Engineer: An arginine on one strand of our target, a CENP-V/GFA domain-containing protein, meets both a charged and an aromatic side chain of an 80-residue minibinder.

The target sequence is: MVEDAATSPAPASPSPPPEPQPALVTHRGACHCGDVTFAFEAPRDLVAIDCNCSICRMKKNTHTIVPQARFRLLSGADALTTYTFNTHRAQHLFCRRCGVQPFYVPRSNPDGYAVTVACIDPTTLGRVTVDTFDGENWERAYAASDIAKYSQAD

The starting binder is: GYEFTRAEMREYRKFLPEMDADMEKDDRDKGGPVPDADMEFIFRRRFRFFADENGIPAADAREASKREFRKRRRAFRAAR

Here is the predicted structure of the unmutated complex.
Amino acid sequence: MVEDAATSPAPASPSPPPEPQPALVTHRGACHCGDVTFAFEAPRDLVAIDCNCSICRMKKNTHTIVPQARFRLLSGADALTTYTFNTHRAQHLFCRRCGVQPFYVPRSNPDGYAVTVACIDPTTLGRVTVDTFDGENWERAYAASDIAKYSQAD
Amino acid sequence: GYEFTRAEMREYRKFLPEMDADMEKDDRDKGGPVPDADMEFIFRRRFRFFADENGIPAADAREASKREFRKRRRAFRAAR
């Protein structure tokens, strides 16, 4: 009986053409009740992060990090409440009416916002690729990652 | 197009002044006119919550929110 050869490696292809730089689009989103609304510039295809630290595990929060320069709060500044703990570097922001966190300031990116993907209007989303971040071992995970680059505007 | 019931119109008449006041406050706080696309998002997102609380089906809410935003944008600009 011949062994199943279903996944022989493909022959090496020619070098792919240079990829065009992704165009930025305006994404918009909100908390559940709509009191907090926001916009940000990013490619249609997003990289998002699942962190396993204690608060992210409880929030079930998958987020994409953007530079503050590309983010606008559209409404609801006075509807947000802030929670901090531990080092008090991360600023967890919640709508005080519905309890949803539409975005927050992460410890990894004090010059950015971590935008909750589930709060983004899906009509502008392309592919969302989810990477894990081992926030339980935060210092090691941060040192081994390029997470800081996601909030750099240039 | 979607027509509000009598009960829905009663609730809509409460929604509109609160929405308009919030949009005017946000314009002042941001130091100038909000782009139309941002205004439309704010209005339609809040309308979606209003519609859900009043049992308006999602497809009808989407249609009605586009129509109602166009009416409000014209009235909102005329009041400035």

How do they fit together?

Analyst: That is the target's Arg28, part of a patch of strands and loops facing the binder's second helix. Every structure and outcome here is computed, not measured. Each variant is built on and compared with the best design so far, the reference.

Engineer: What does changing the binder's phenylalanine 49 to tyrosine do, on that helix?

Analyst: The predicted effect is neutral. Either ring rests against the target's Cys33 and Arg97, so the added hydroxyl seems to contribute little.

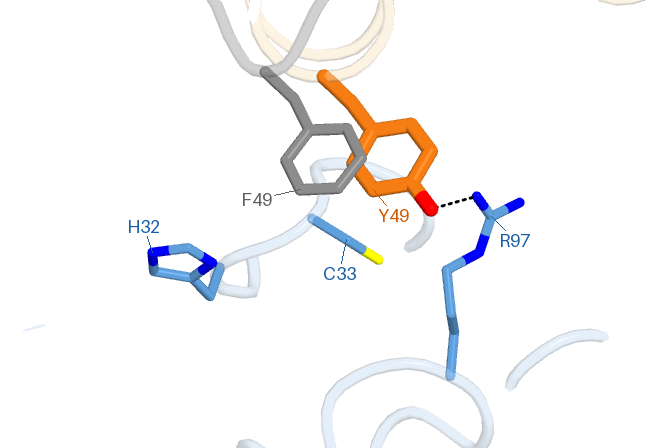
Phenylalanine 49 to tyrosine near target Cys33 and Arg97, with the old side chain gray, the new one orange and target residues blue. These views use one predicted model apiece and draw its polar contacts as dashes; only those that persist from model to model count as bonds in the text.

Engineer: And phenylalanine 49 to aspartate?

Analyst: The modelled interaction gets much weaker, and the binder has no reliable placement. Aspartate gives up the ring's packing surface and may be repelled by the target's Asp35.

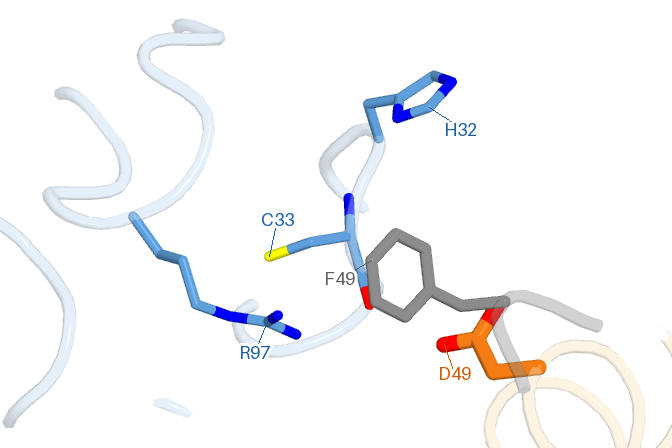
Phenylalanine 49 to aspartate, beside target His32, Cys33 and Arg97.

Engineer: What about aspartate 38 to alanine, earlier in that helix?

Analyst: It underperforms badly in silico, leaving the pose uncertain. Aspartate forms salt bridges with the target's Arg28 and Arg72 and touches its Leu74. Alanine has no charge to offer those arginines, which probably explains the loss.

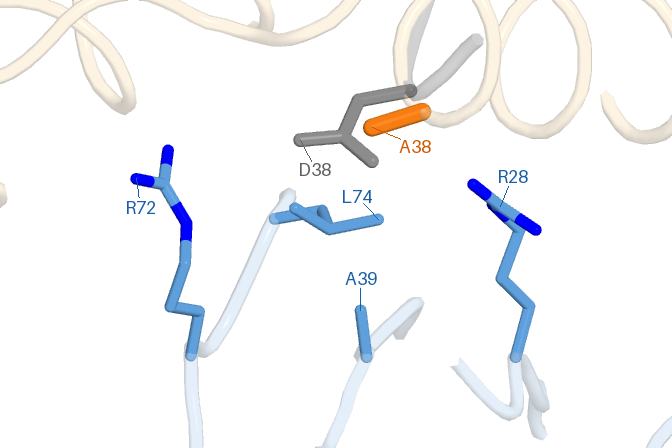
Aspartate 38 to alanine, with target Arg28, Arg72 and Leu74.

Engineer: On the first helix, how does aspartate 22 to leucine fare?

Analyst: It ties with the reference in silico. Neither residue holds a steady target contact. A salt bridge appears between binder Arg44 and target Asp121, without evident benefit.

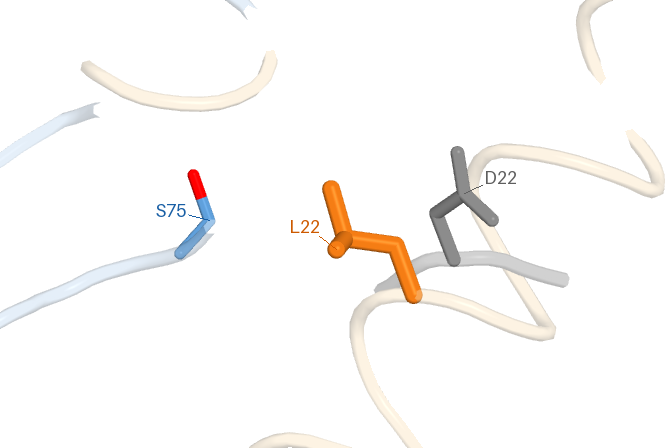
Aspartate 22 to leucine, shown with target Ser75.

Engineer: Suppose we pair alanine 37 to isoleucine with phenylalanine 49 to leucine.

Analyst: The predicted effect is negative, and no dependable pose emerges. In the reference, binder Ala37 only grazes target Arg28. A branched replacement might crowd it, or leucine might cover target Cys33 and Arg97 less well than the ring.

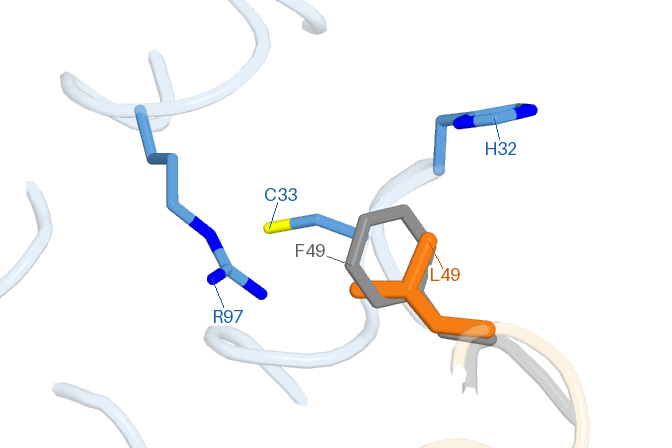
Phenylalanine 49 to leucine, near target His32, Cys33 and Arg97.

Engineer: What of isoleucine 42 to tyrosine with arginine 45 to glutamine?

Analyst: Together they make the modelled interaction far weaker, with no trustworthy placement. Binder Ile42 ordinarily leans on target Leu74, while Arg45 hydrogen-bonds to the backbone of target Cys31 and His32. A bulky ring and a shorter side chain could disturb both spots.

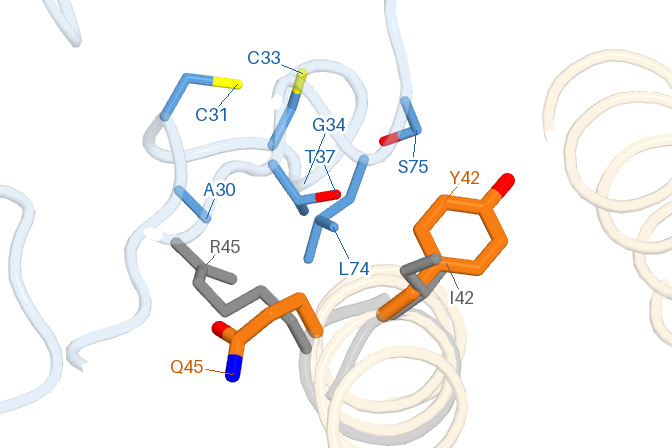
Isoleucine 42 to tyrosine and arginine 45 to glutamine, with target Ala30, Cys31 and Leu74.

Engineer: And aspartate 26 to glutamine with phenylalanine 41 to isoleucine?

Analyst: The predicted effect is strongly negative, and the pose is unresolved. In the reference, binder Asp26 touches target Ser75, and Phe41 spreads across the target's Arg28, Gly29, Thr37 and Asp121. Glycine leaves room for a flat ring, so losing that ring is the likelier cause, though neither change is isolated.

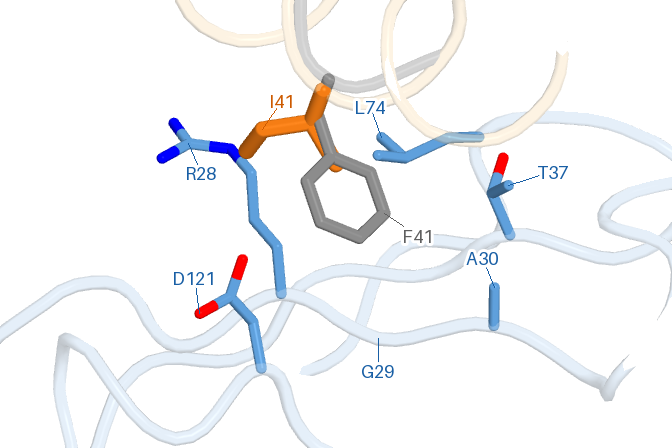
Phenylalanine 41 to isoleucine, laid onto the earlier design's pose by target Arg28, Gly29 and Thr37.

Engineer: What of arginine 45 to glutamine with phenylalanine 49 to arginine?

Analyst: This variant outperforms the start in silico and becomes the reference. Binder Gln45 gives up arginine's backbone hydrogen bonds and settles against target Ala30 and Thr37. Arg49 hydrogen-bonds to the backbone of target Cys33 and pairs with its Asp35, apparently offsetting the like charge of target Arg97 nearby. Binder Arg44 also reaches target Asp121, and binder Arg48 the backbone of target His32. Neither change can claim the gain alone.

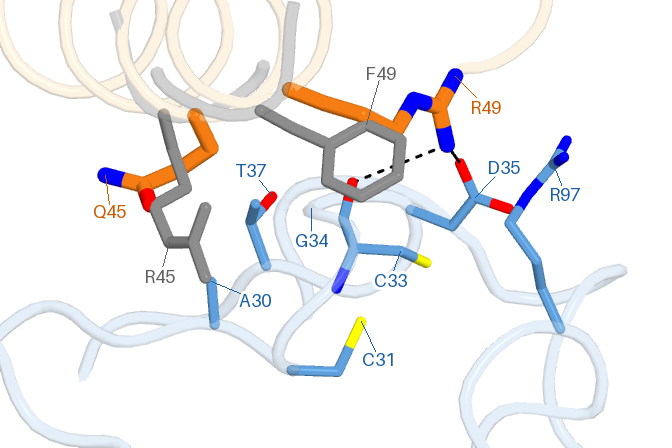
Arginine 45 to glutamine and phenylalanine 49 to arginine, with target Cys33, Asp35, Thr37 and Arg97.

Engineer: From there, what about aspartate 22 to leucine plus isoleucine 42 to tyrosine?

Analyst: The modelled interaction gets weaker. Position 22 still has no steady partner, while Tyr42 trades target Leu74 for Ser75, which binder Asp26 stops touching. Since Leu22 alone is neutral in the starting design, suspicion falls on tyrosine and the lost hydrophobic packing.

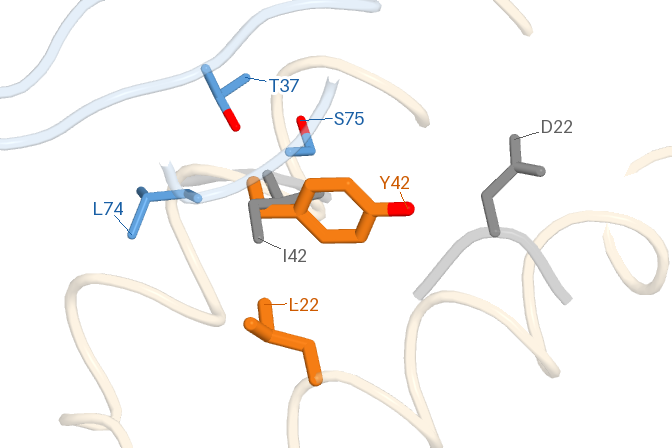
Aspartate 22 to leucine and isoleucine 42 to tyrosine, with target Leu74 and Ser75.

Engineer: How about aspartate 26 to leucine, on the first helix?

Analyst: Predicted binding is essentially unchanged. Leucine lies against target Leu74 instead of Ser75, while binder Arg46 loses a hydrogen bond to the backbone of target Gly34. These shifts may cancel.

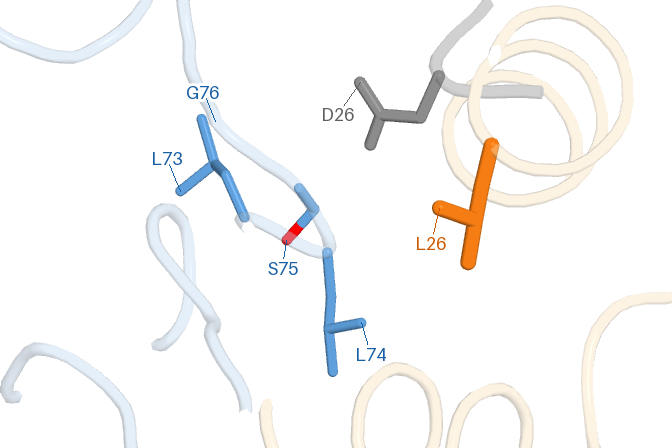
Aspartate 26 to leucine, beside target Leu74 and Ser75.

Engineer: Take aspartate 38 to tyrosine together with arginine 49 to valine.

Analyst: That pair underperforms by a wide margin in silico and yields no credible pose. Neither replacement is charged, so presumably the salt bridges to the target's Arg28, Arg72 and Asp35 all go.

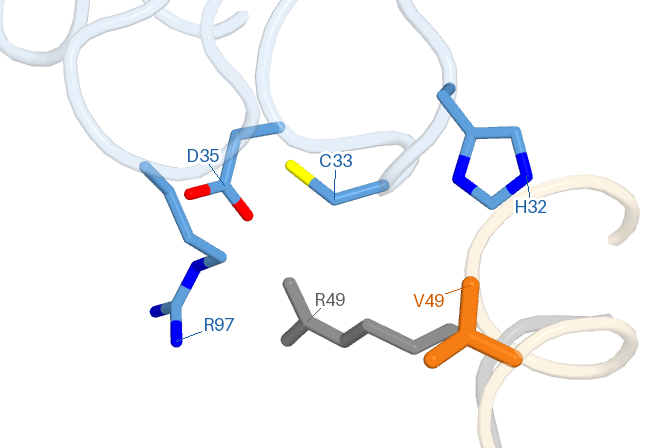
Arginine 49 to valine, overlaid on the earlier design's pose near target Cys33, Asp35 and Arg97.

Engineer: And aspartate 38 to arginine alone?

Analyst: The predicted effect is sharply negative, with no settled placement. Reversing the charge would face the target's Arg28 and Arg72 with another positive group, probably turning attraction into repulsion.

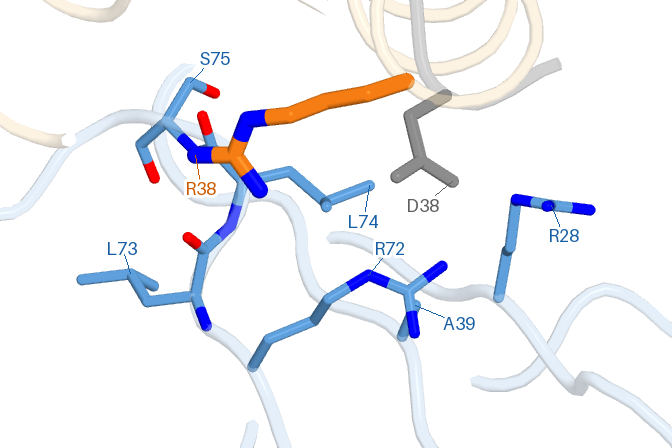
Aspartate 38 to arginine, placed on the earlier design's pose by target Arg28 and Arg72.

Engineer: What happens with glutamine 45 to serine and arginine 46 to leucine?

Analyst: The modelled interaction weakens. Serine only brushes target Ala30 and Thr37, where glutamine packs, and leucine cannot keep arginine's hydrogen bond to the backbone of target Gly34. Binder Asp26 also leaves target Ser75. Lost reach at either changed position could be responsible.

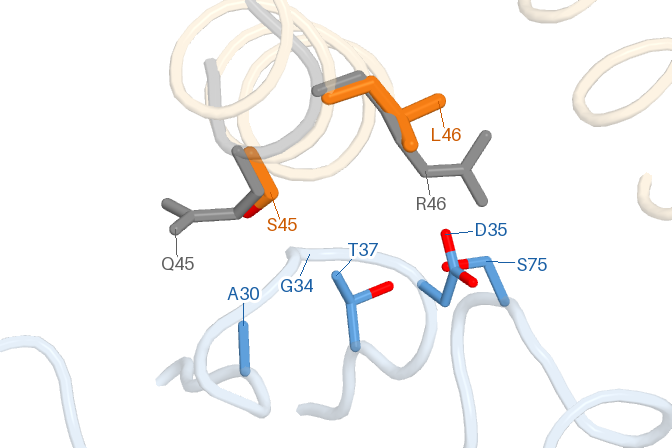
Glutamine 45 to serine and arginine 46 to leucine, with target Ala30, Gly34 and Thr37.

Engineer: How does arginine 49 to lysine compare?

Analyst: It underperforms in silico. Lysine keeps the salt bridge to target Asp35 but loses the packing and backbone hydrogen bond at Cys33, lying against the target's positive Arg97 instead. Binder Asp26 again leaves target Ser75. Charge alone seems insufficient without arginine's broad hydrogen-bonding tip.

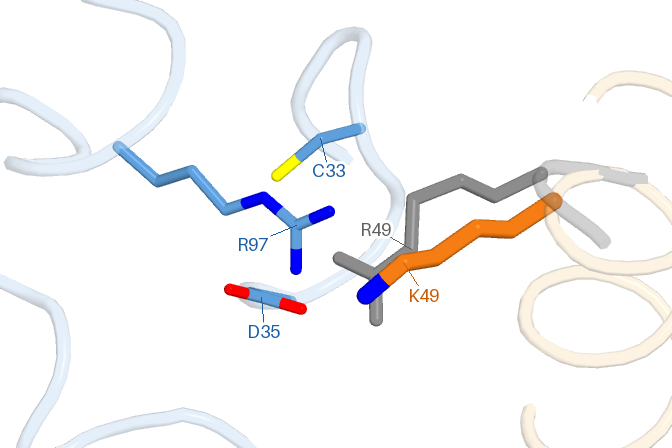
Arginine 49 to lysine, among target Cys33, Asp35 and Arg97.

Engineer: And aspartate 26 to valine?

Analyst: The predicted effect is positive, so Val26 joins the reference. It only skims target Leu74 and Ser75, whereas aspartate rests on Ser75, so the contacts don't explain the gain.

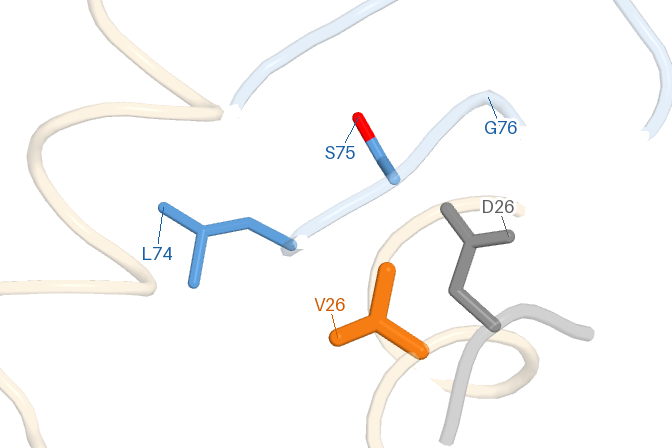
Aspartate 26 to valine, near target Leu74 and Ser75.

Engineer: On the binder's third helix, what about its own arginine 72 to phenylalanine?

Analyst: The modelled interaction gets stronger, and the change is kept. Neither side chain steadily meets the target, but binder Val26 now packs against target Ser75. The effect may be indirect, through how the helices sit together.

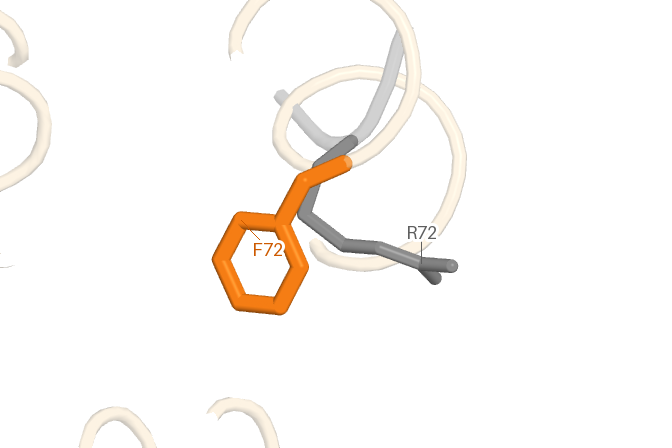
Binder arginine 72 to phenylalanine, with no target residue close enough to draw.

Engineer: Consider aspartate 38 to glycine with phenylalanine 41 to arginine.

Analyst: It underperforms severely in silico, and its position on the target is unclear. Glycine removes the partner of target Arg28 and Arg72 and may loosen the helix, while arginine would replace the ring beside target Arg28 with a like charge. Either could be costly.

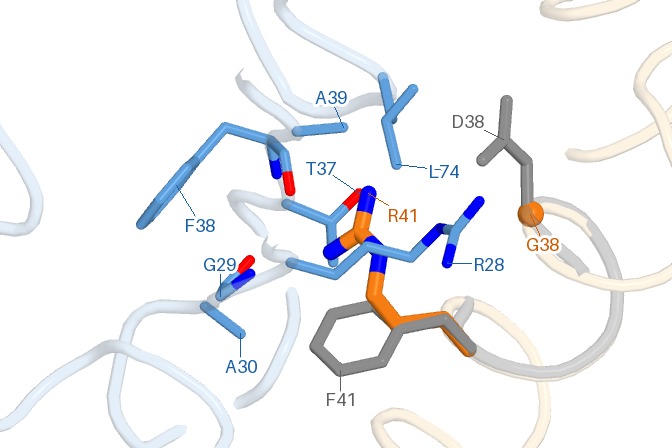
Aspartate 38 to glycine and phenylalanine 41 to arginine, laid onto the earlier design's pose by target Arg28, Thr37 and Leu74.

Engineer: What does arginine 49 to lysine do in the current reference?

Analyst: Its predicted effect is again negative. Lysine touches target Cys33 and Arg97 but has neither arginine's backbone hydrogen bond nor its salt bridge, and binder Arg46 stops packing against target Gly34. Arginine's shape again seems to suit this loop better.

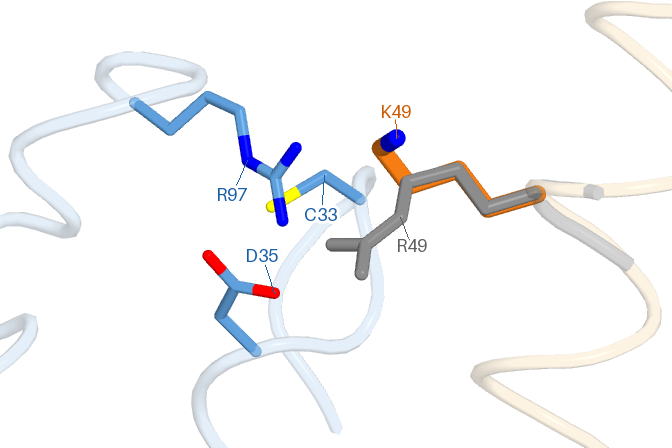
Arginine 49 to lysine, with target Cys33, Asp35 and Arg97.

Engineer: And aspartate 22 to leucine with lysine 30 to arginine, both on the first helix?

Analyst: The pair outperforms the reference in silico and is carried forward. Leu22 now grazes target Ser75, and position 30 has no steady contact just before or after the change. Binder Arg46 gains a salt bridge with target Asp35 but loses a hydrogen bond to its backbone and packing on target Gly34, while binder Val26 eases off Ser75. The new bridge may help, but the credit can't be divided.

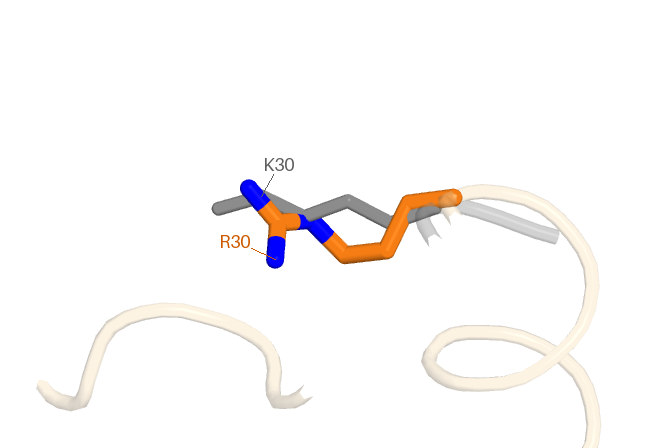
Lysine 30 to arginine, with no target residue near enough to show.

Engineer: Which design comes out ahead overall?

Analyst: That one, with predicted binding far stronger than the start's. It carries Leu22, Val26, Arg30, Gln45, Arg49 and Phe72, and its interface is modelled with confidence.

Its sequence is: GYEFTRAEMREYRKFLPEMDALMEKVDRDRGGPVPDADMEFIFRQRFRRFADENGIPAADAREASKREFRKFRRAFRAAR

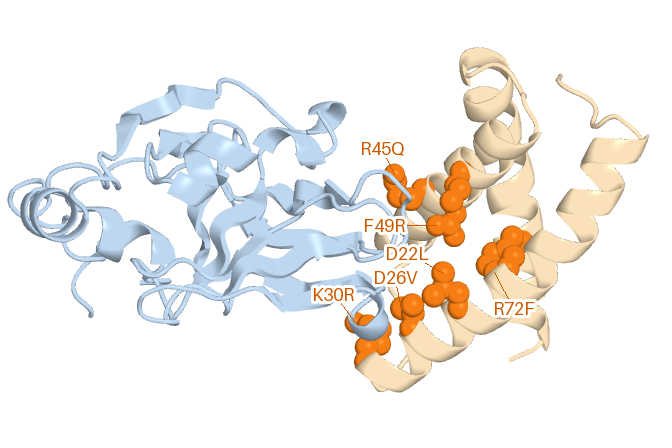
The whole final complex, with the target pale blue, the binder pale orange and side chains that differ from the start as orange spheres.

Engineer: So what does this target want from a binder?

Analyst: The predictions favor a helix with an acidic start, a hydrophobic middle and arginines beyond. Binder Asp38 pairs with target Arg28 and Arg72, Phe41 lays a ring over the surface around target Gly29, and aliphatic Ile42 meets target Leu74. Gln45, favored in company with Arg49, reaches target Ala30 and Thr37. Binder Arg44 pairs with target Asp121, while Arg46, Arg48 and Arg49 engage the target loop from His32 to Asp35. Away from this core, the predictions also favor the binder's Val26, Phe72 and Leu22 with Arg30, for less evident reasons.

They argue against removing or reversing the charge at binder position 38, and against aspartate or lysine at 49. On the less direct evidence of paired changes, they also discourage replacing Phe41, putting tyrosine at 42, or shortening the side chains at 45 and 46 together.